The target was a DUF3846 domain-containing protein from Brevibacillus.

Target sequence: MIVVVKEPNKAAEIREIEGGLSPLQQIVDGRIEVVELINGFDLVCNEEFLFLDLEPNIVVNGELFFGTVFITKADDTGNFVSLSDSEVRLATMILNRMAVQLV

Starting nanobody binder, numbered sequentially: QVQLVESGGGLVQPGGSLRLSCAASGIIYYIAVTGWYRQAPGKQRELVARSLSVSRTKYADSVKGRFTISRDNDKSTVYLQMNSLKPEDTAVYYCNIYHQPSDPTTVEESWGQGTQVTVSS

Modelled complex:
Amino acid sequence: MIVVVKEPNKAAEIREIEGGLSPLQQIVDGRIEVVELINGFDLVCNEEFLFLDLEPNIVVNGELFFGTVFITKADDTGNFVSLSDSEVRLATMILNRMAVQLV
Amino acid sequence: QVQLVESGGGLVQPGGSLRLSCAASGIIYYIAVTGWYRQAPGKQRELVARSLSVSRTKYADSVKGRFTISRDNDKSTVYLQMNSLKPEDTAVYYCNIYHQPSDPTTVEESWGQGTQVTVSS
């Protein structure tokens, strides 16, 4: 499954992962929370990021997210699926544009 | 440069209430995250409450149901309402914010100087 990952202070990058919940939790280092974005994208973050000592990463919809996040999308049954080549390019641009730096 | 000034601390009896305020001075475009931490003598600083929004707020288990974090964006002020206070709540309380200046690509973190809360019979 192809996703786009954004770590704090790093550019967004393409990652191929195994299916299932465990690989998703490994990216965010914990339990996942899903936030709907535009273009049918889903942003996935650590559900406990406010409670953990994580770094600021992105601002989306006026909210600051901490720690590693990634963009994926779901099919009609709610299962996460690979991003296409065009979706990867768009998701990469979106994540890099939402990035913030702690000064 | 943003400076945070806490107020509202003091001495209170067990079961009492206090409301802490944290006023931000300086140029702030947007407050993204607000938080309250506390440090008792001989202990490490611990998180009390942290908030992005009403629906995205976390409380330490020891204060859940008794403390409420809130903010007034028009006054650039953060609050901690503390009810049903216990001796173990005795600590120096610090406010913390993450805020954006006019540049939306940056975020700044600021800490207050602390205010003493003492809960004693």

All structures and outcomes below came from a structural model, so they are plausible predictions that have not been verified by experiment.

## Round 1: Y98W

The first change enlarged the binder's Y98, in CDR3, which packed against the target's P56, L64, F66 and L102. Predicted affinity was lower, and the starting design remained the running best. Tryptophan reached the same nonpolar residues, but the binder's V107 lost contact with target L102. The larger ring may have crowded its neighbours without finding new surface.

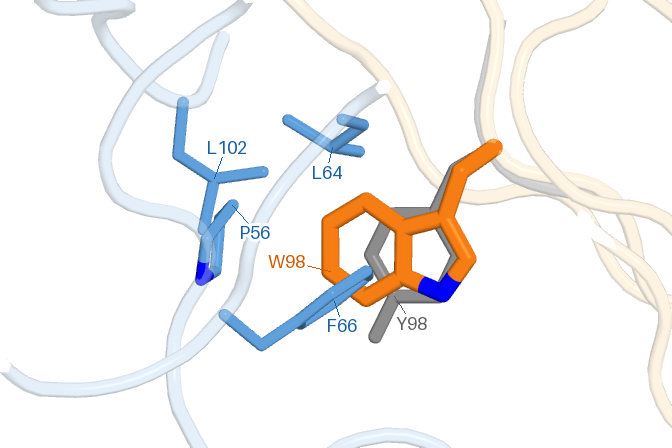
Y98W beside target P56, L64, F66 and L102, with the old side chain gray, the new one orange and target residues blue. Each close-up shows one of several predicted models, with close polar atoms joined by dashes; the text follows the consensus of the predictions, so the two can differ.

## Round 2: T105N

The binder's T105, also in CDR3, made a backbone-to-backbone hydrogen bond with target Q101. Changing it to asparagine gave a predicted gain, and this design became the running best. N105 kept that bond and added hydrogen bonds to the backbone of target R97 and A99. Its amide probably suited the exposed backbone where a target helix gives way to a loop.

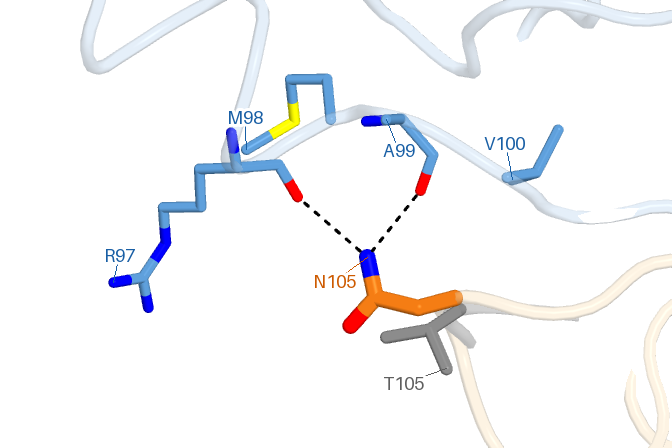
T105N beside target R97, M98, A99 and V100.

## Round 3: V33I and T106I

Binder V33, in CDR1, rested on target L64 and F66, while binder T106, in CDR3, lay against target V103. Making both isoleucine produced a large predicted loss, and neither was kept. Each retained its partners, though the binder's K58 lost its salt bridge to target E48. These contacts did not explain so large a drop, and neither change could be blamed individually.

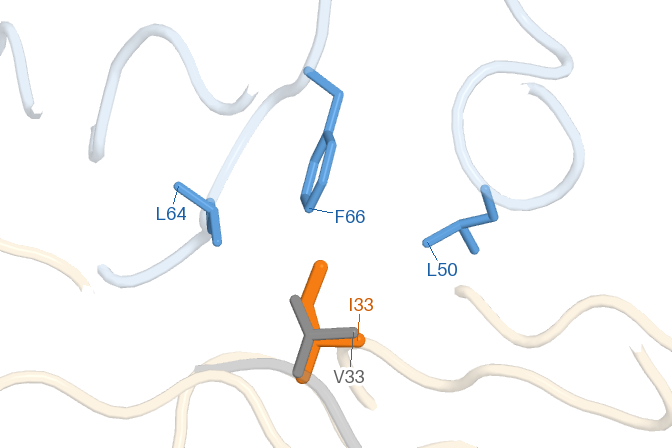
V33I beside target L50, L64 and F66.

## Round 4: Y98W

Tryptophan was tried again, now with N105 present, in place of the binder tyrosine that touched target P56, L64, F66 and L102. The change was again expected to hurt and was dropped. This time no contacts were lost, leaving the cause unclear, although the repeated result suggested a poor fit for the bigger ring.

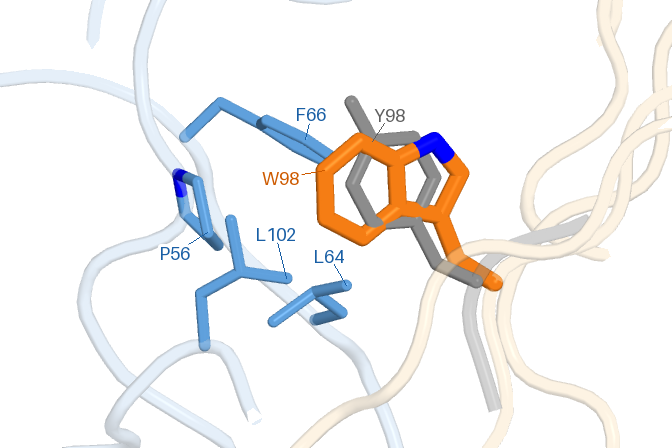
Y98W beside target P56, L64, F66 and L102.

## Round 5: R56K

In CDR2, the binder's R56 formed salt bridges with target E33 and E63. With lysine there, predicted affinity was about the same, so arginine stayed. K56 paired only with E33. Keeping a positive charge near these acidic residues may have been enough.

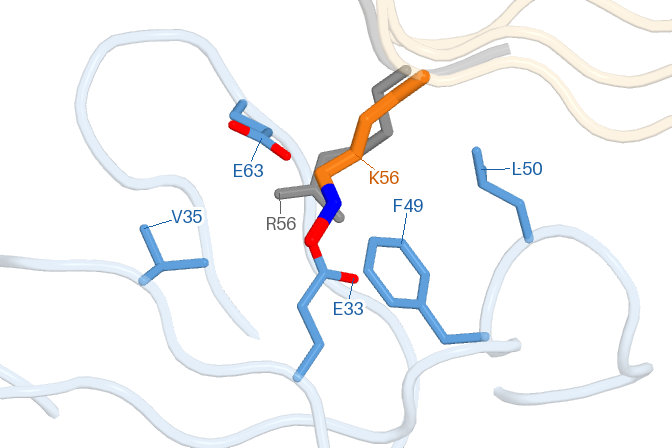
R56K beside target E33, F49, L50 and E63.

## Round 6: L52F and R56N

This round altered binder L52, a CDR2 residue packed against target F49, L50 and L64, along with R56, the partner of target E33 and E63. The pair brought a predicted loss and was discarded. F52 kept the leucine's contacts and also reached E63, but N56 only grazed E33 and L50, and binder K58 parted from target E48. Lost charge pairing, the bulkier ring or both could have been responsible.

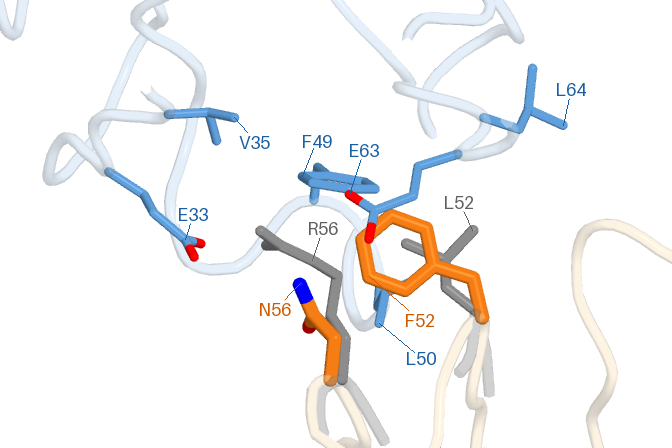
L52F and R56N beside target E33, F49, L50, E63 and L64.

## Round 7: S53M

The binder's S53, in CDR2, only brushed target E63. Methionine left predicted affinity essentially unchanged and was not adopted. It made only faint contact with target G62, apparently finding nowhere to bury its longer side chain. The salt bridge between binder K58 and target E48 also disappeared, at no evident cost.

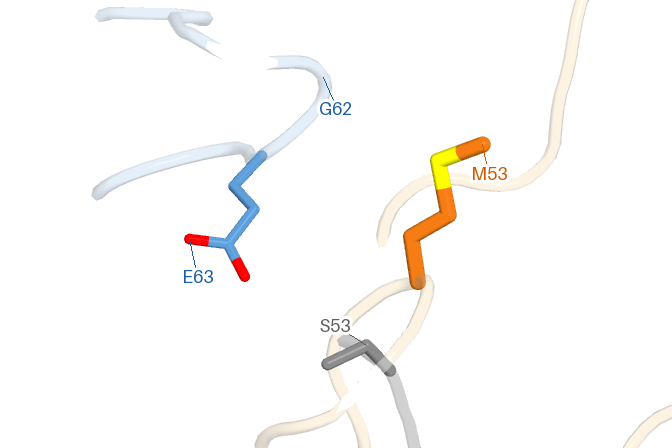
S53M beside target G62 and E63.

## Round 8: K58F

Binder K58, in CDR2, paired with target E48 and lay against target L50 and F51. Phenylalanine was expected neither to help nor to hurt, and lysine was retained. F58 touched only F51. As in the previous round, the salt bridge seemed dispensable, perhaps because charge pairs exposed to water often contribute little.

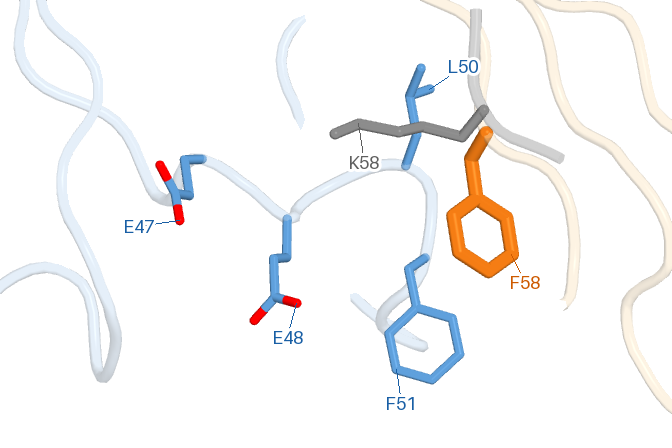
K58F beside target E48, L50 and F51.

## Round 9: Y98D and V107L

Both changes fell in the binder's CDR3. Y98 covered target P56, L64, F66 and L102, while V107 packed against target P56, V100 and L102 and hydrogen-bonded through its backbone to the backbone of Q101 and V103. Predicted affinity was far lower, and the running best stood. The model could not place this binder with confidence, so no new contacts could be read. Putting a charged aspartate against a nonpolar patch was a plausible cause, but the leucine may also have contributed.

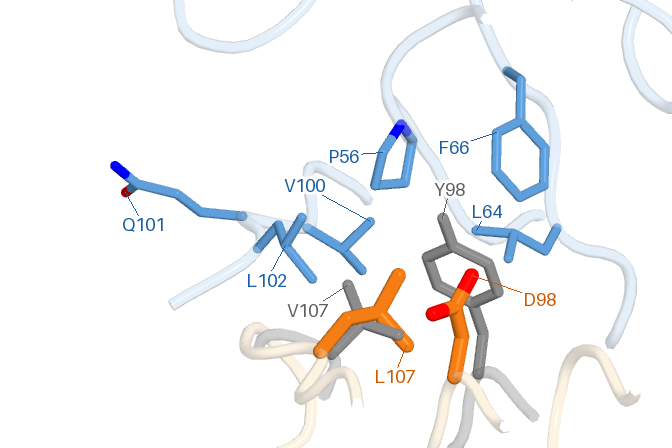
Y98D and V107L beside target P56, L64, F66, V100 and L102.

## Round 10: N105F

The binder's N105 hydrogen-bonded to the backbone of target R97, A99 and Q101. Replacing it with phenylalanine was expected to hurt, so asparagine stayed. Only the backbone-to-backbone bond with Q101 survived, presumably because a phenyl ring has no polar group to take over from the amide.

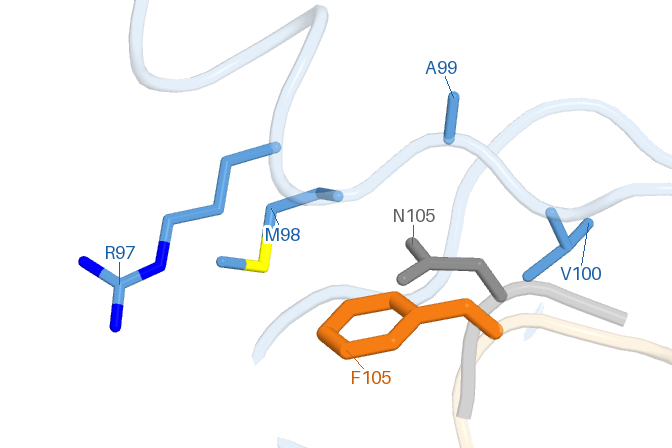
N105F beside target R97, M98, A99 and V100.

## Round 11: N105G

Next, glycine replaced the same binder asparagine, with its bonds to target R97, A99 and Q101. This was a predicted loss and was not carried forward. Again only the Q101 bond remained. Since a large ring and no side chain at all both fell short, the missing amide was a likelier explanation than size.

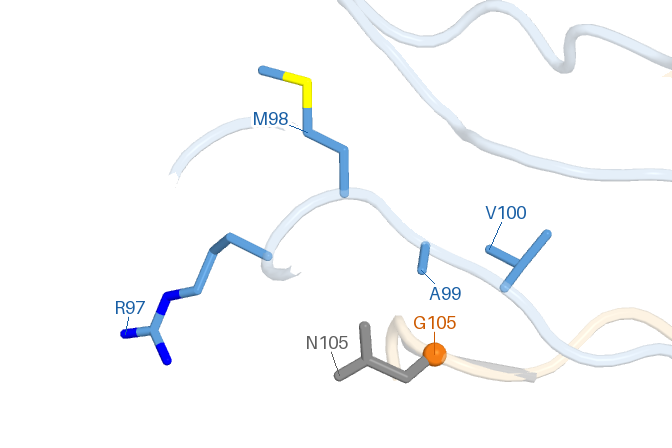
N105G beside target R97, M98, A99 and V100.

## Round 12: R56H and N105Y

Histidine replaced binder R56, which paired with target E33 and E63, and tyrosine replaced binder N105, which bonded to target R97, A99 and Q101. Predicted affinity was lower, and both changes were dropped. H56 made a hydrogen bond to E33 in place of the salt bridges, while Y105 held only Q101. The result fitted the earlier losses at position 105, though histidine's share was unknown.

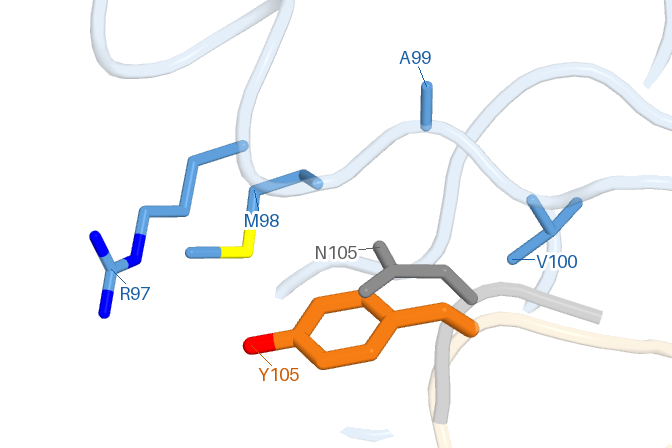
N105Y beside target R97, M98, A99 and V100.

## Round 13: Y98F and E108L

In the binder's CDR3, Y98 sat on target P56, L64, F66 and L102, and E108 touched target V103. Changing them to phenylalanine and leucine gave no clear predicted gain or loss, so the running best was unchanged. Both kept their partners, while binder K58 lost its bridge to target E48. Unless the changes offset each other, the ring at position 98 mattered more than its hydroxyl.

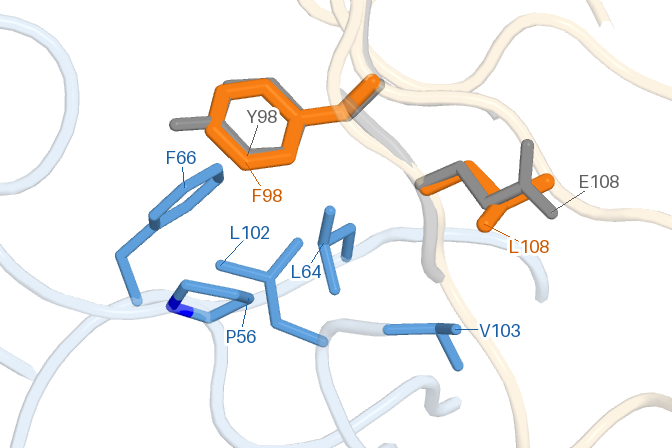
Y98F and E108L beside target P56, L64, F66, L102 and V103.

## Round 14: L52Y

Binder L52, lying against target F49, L50 and L64, was changed to tyrosine. The result was a predicted loss, and leucine remained. Y52 touched F49, L50 and E63 but not L64, and the binder's V33 came away from target F66. An aromatic ring here may have been too bulky for the neighbouring packing, which would also fit round 6.

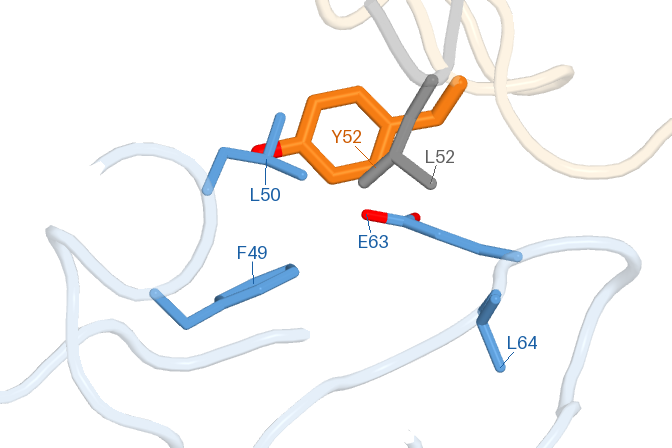
L52Y beside target F49, L50, E63 and L64.

## Round 15: A32L

The binder's A32, in CDR1, touched target L64. Leucine was expected to help, and it joined N105 in the new running best. L32 kept L64 and extended to target V59, although binder Y30 lost its hydrogen bond to the backbone of target G62. Covering more nonpolar surface on the target's strands probably outweighed that bond.

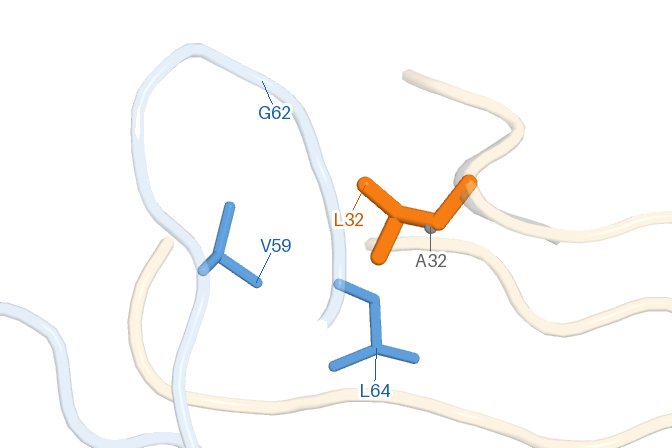
A32L beside target V59, G62 and L64.

## Round 16: L52N and V54A

In CDR2, binder L52 now touched target F49, L50, E63 and L64, whereas binder V54 had no stable partner. With asparagine and alanine in their places, predicted affinity was higher, and both entered the running best.

N52 packed against target L50 and hydrogen-bonded to E63, while A54 settled against E63. Elsewhere in the binder, V33 reached target L50, S53 bonded to the backbone of target G62, and R56 added packing against E63. The smaller side chains may have let the loop sit closer, though neither change was tested alone.

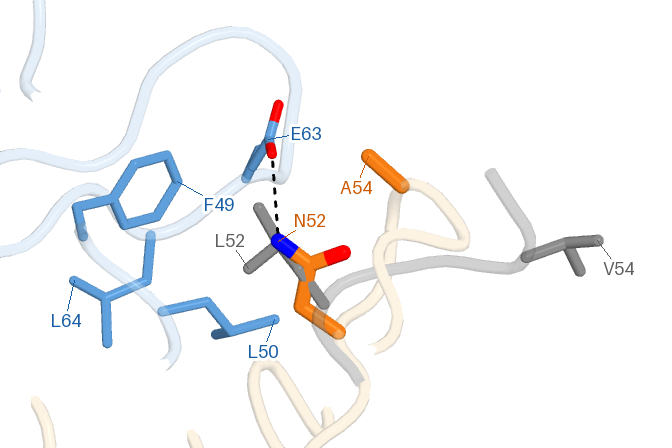
L52N and V54A beside target F49, L50, E63 and L64.

## Round 17: V33W

Tryptophan replaced binder V33, which by now nestled against target L50, L64 and F66. A large predicted loss followed, and valine stayed. W33 kept those partners, reached target F49 and hydrogen-bonded to the backbone of L64. Binder N52 also gained packing on target E63, and binder K58 bonded to the backbone of target E47.

However, the binder's N52, A54 and R56 lost their packing on target L50, E63 and F49, respectively. The large ring probably displaced CDR2, so new contacts did not mean a better fit. A tight space at position 33 would also be consistent with round 3.

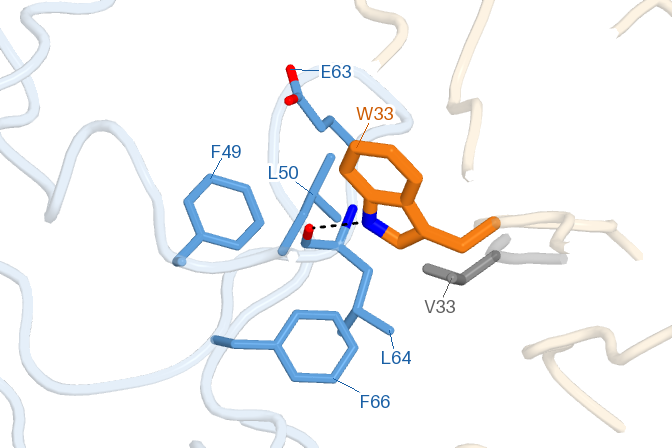
V33W beside target F49, L50, E63, L64 and F66.

## Round 18: Y30G and Q100T

Binder Y30, in CDR1, leaned on target G62, and binder Q100, in CDR3, skimmed target V59 and V100. Swapping in glycine and threonine left predicted affinity about level, and neither was adopted. Neither new residue held a lasting contact, and binder L32 slipped off target V59. The original side chains seemed to contribute little, and the tolerated loss of V59 suggested that this contact was not the whole explanation for round 15.

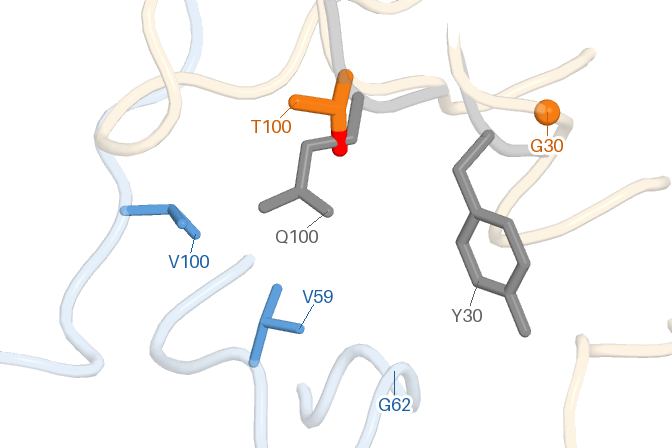
Y30G and Q100T beside target V59, G62 and V100.

## Round 19: S51W and R56K

In CDR2, binder S51 made slight contact with target L50, while binder R56 paired with target E33 and E63 and packed against F49 and E63. Tryptophan and lysine made no appreciable difference to predicted affinity, so the running best stood. W51 found no consistent partner. K56 kept the salt bridges without the packing, and binder Q100 gained contact with target V59. Lysine again appeared an adequate substitute for arginine.

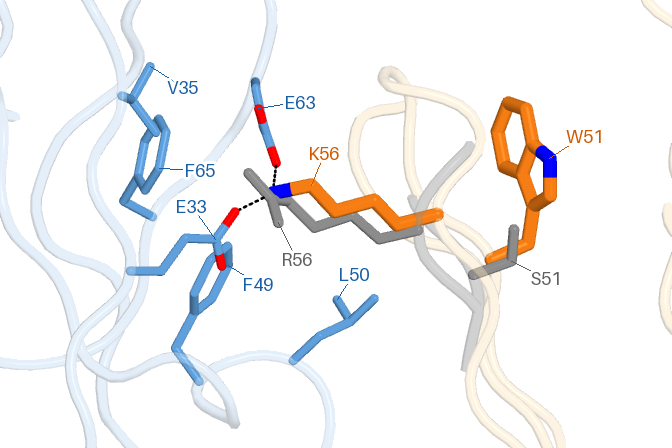
S51W and R56K beside target E33, F49, L50 and E63.

## The final design

The best design overall came from round 16 and carried A32L, L52N, V54A and T105N. Its predicted affinity was far higher than that of the starting design, and its interface was modelled with confidence.

Final sequence: QVQLVESGGGLVQPGGSLRLSCAASGIIYYILVTGWYRQAPGKQRELVARSNSASRTKYADSVKGRFTISRDNDKSTVYLQMNSLKPEDTAVYYCNIYHQPSDPNTVEESWGQGTQVTVSS

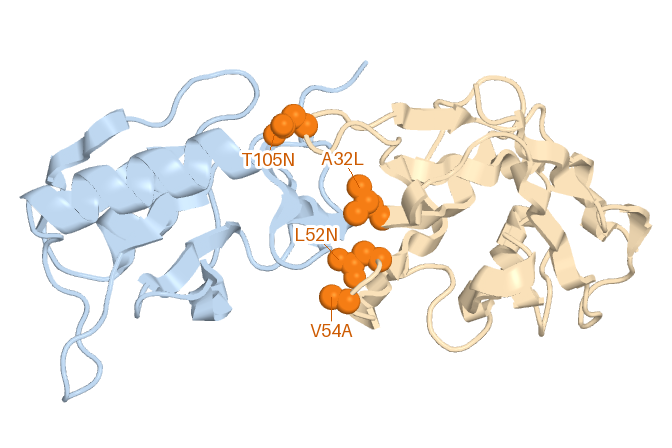
The final complex, with the target pale blue, the binder pale orange and side chains that differ from the start as orange spheres.

The predictions favored closely fitted nonpolar side chains over the target's L50, P56, V59, L64, F66 and L102: leucine at binder position 32, valine at 33, and tyrosine or probably phenylalanine at 98. Along the target's 99 to 103 loop, they favored asparagine at binder position 105 to bond with the backbone of R97 and A99, with binder V107 packing alongside and pairing with the backbone of Q101 and V103.

Near the target's acidic E33 and E63, the predictions favored the compact binder pair N52 and A54, plus arginine or lysine at 56. Binder positions 30, 51, 53, 58, 100 and 108 appeared more forgiving. The changes to avoid, on these predictions, were tryptophan at 33 or 98, aromatic rings at 52, removal of the amide at 105 and, less certainly, a negative charge at 98.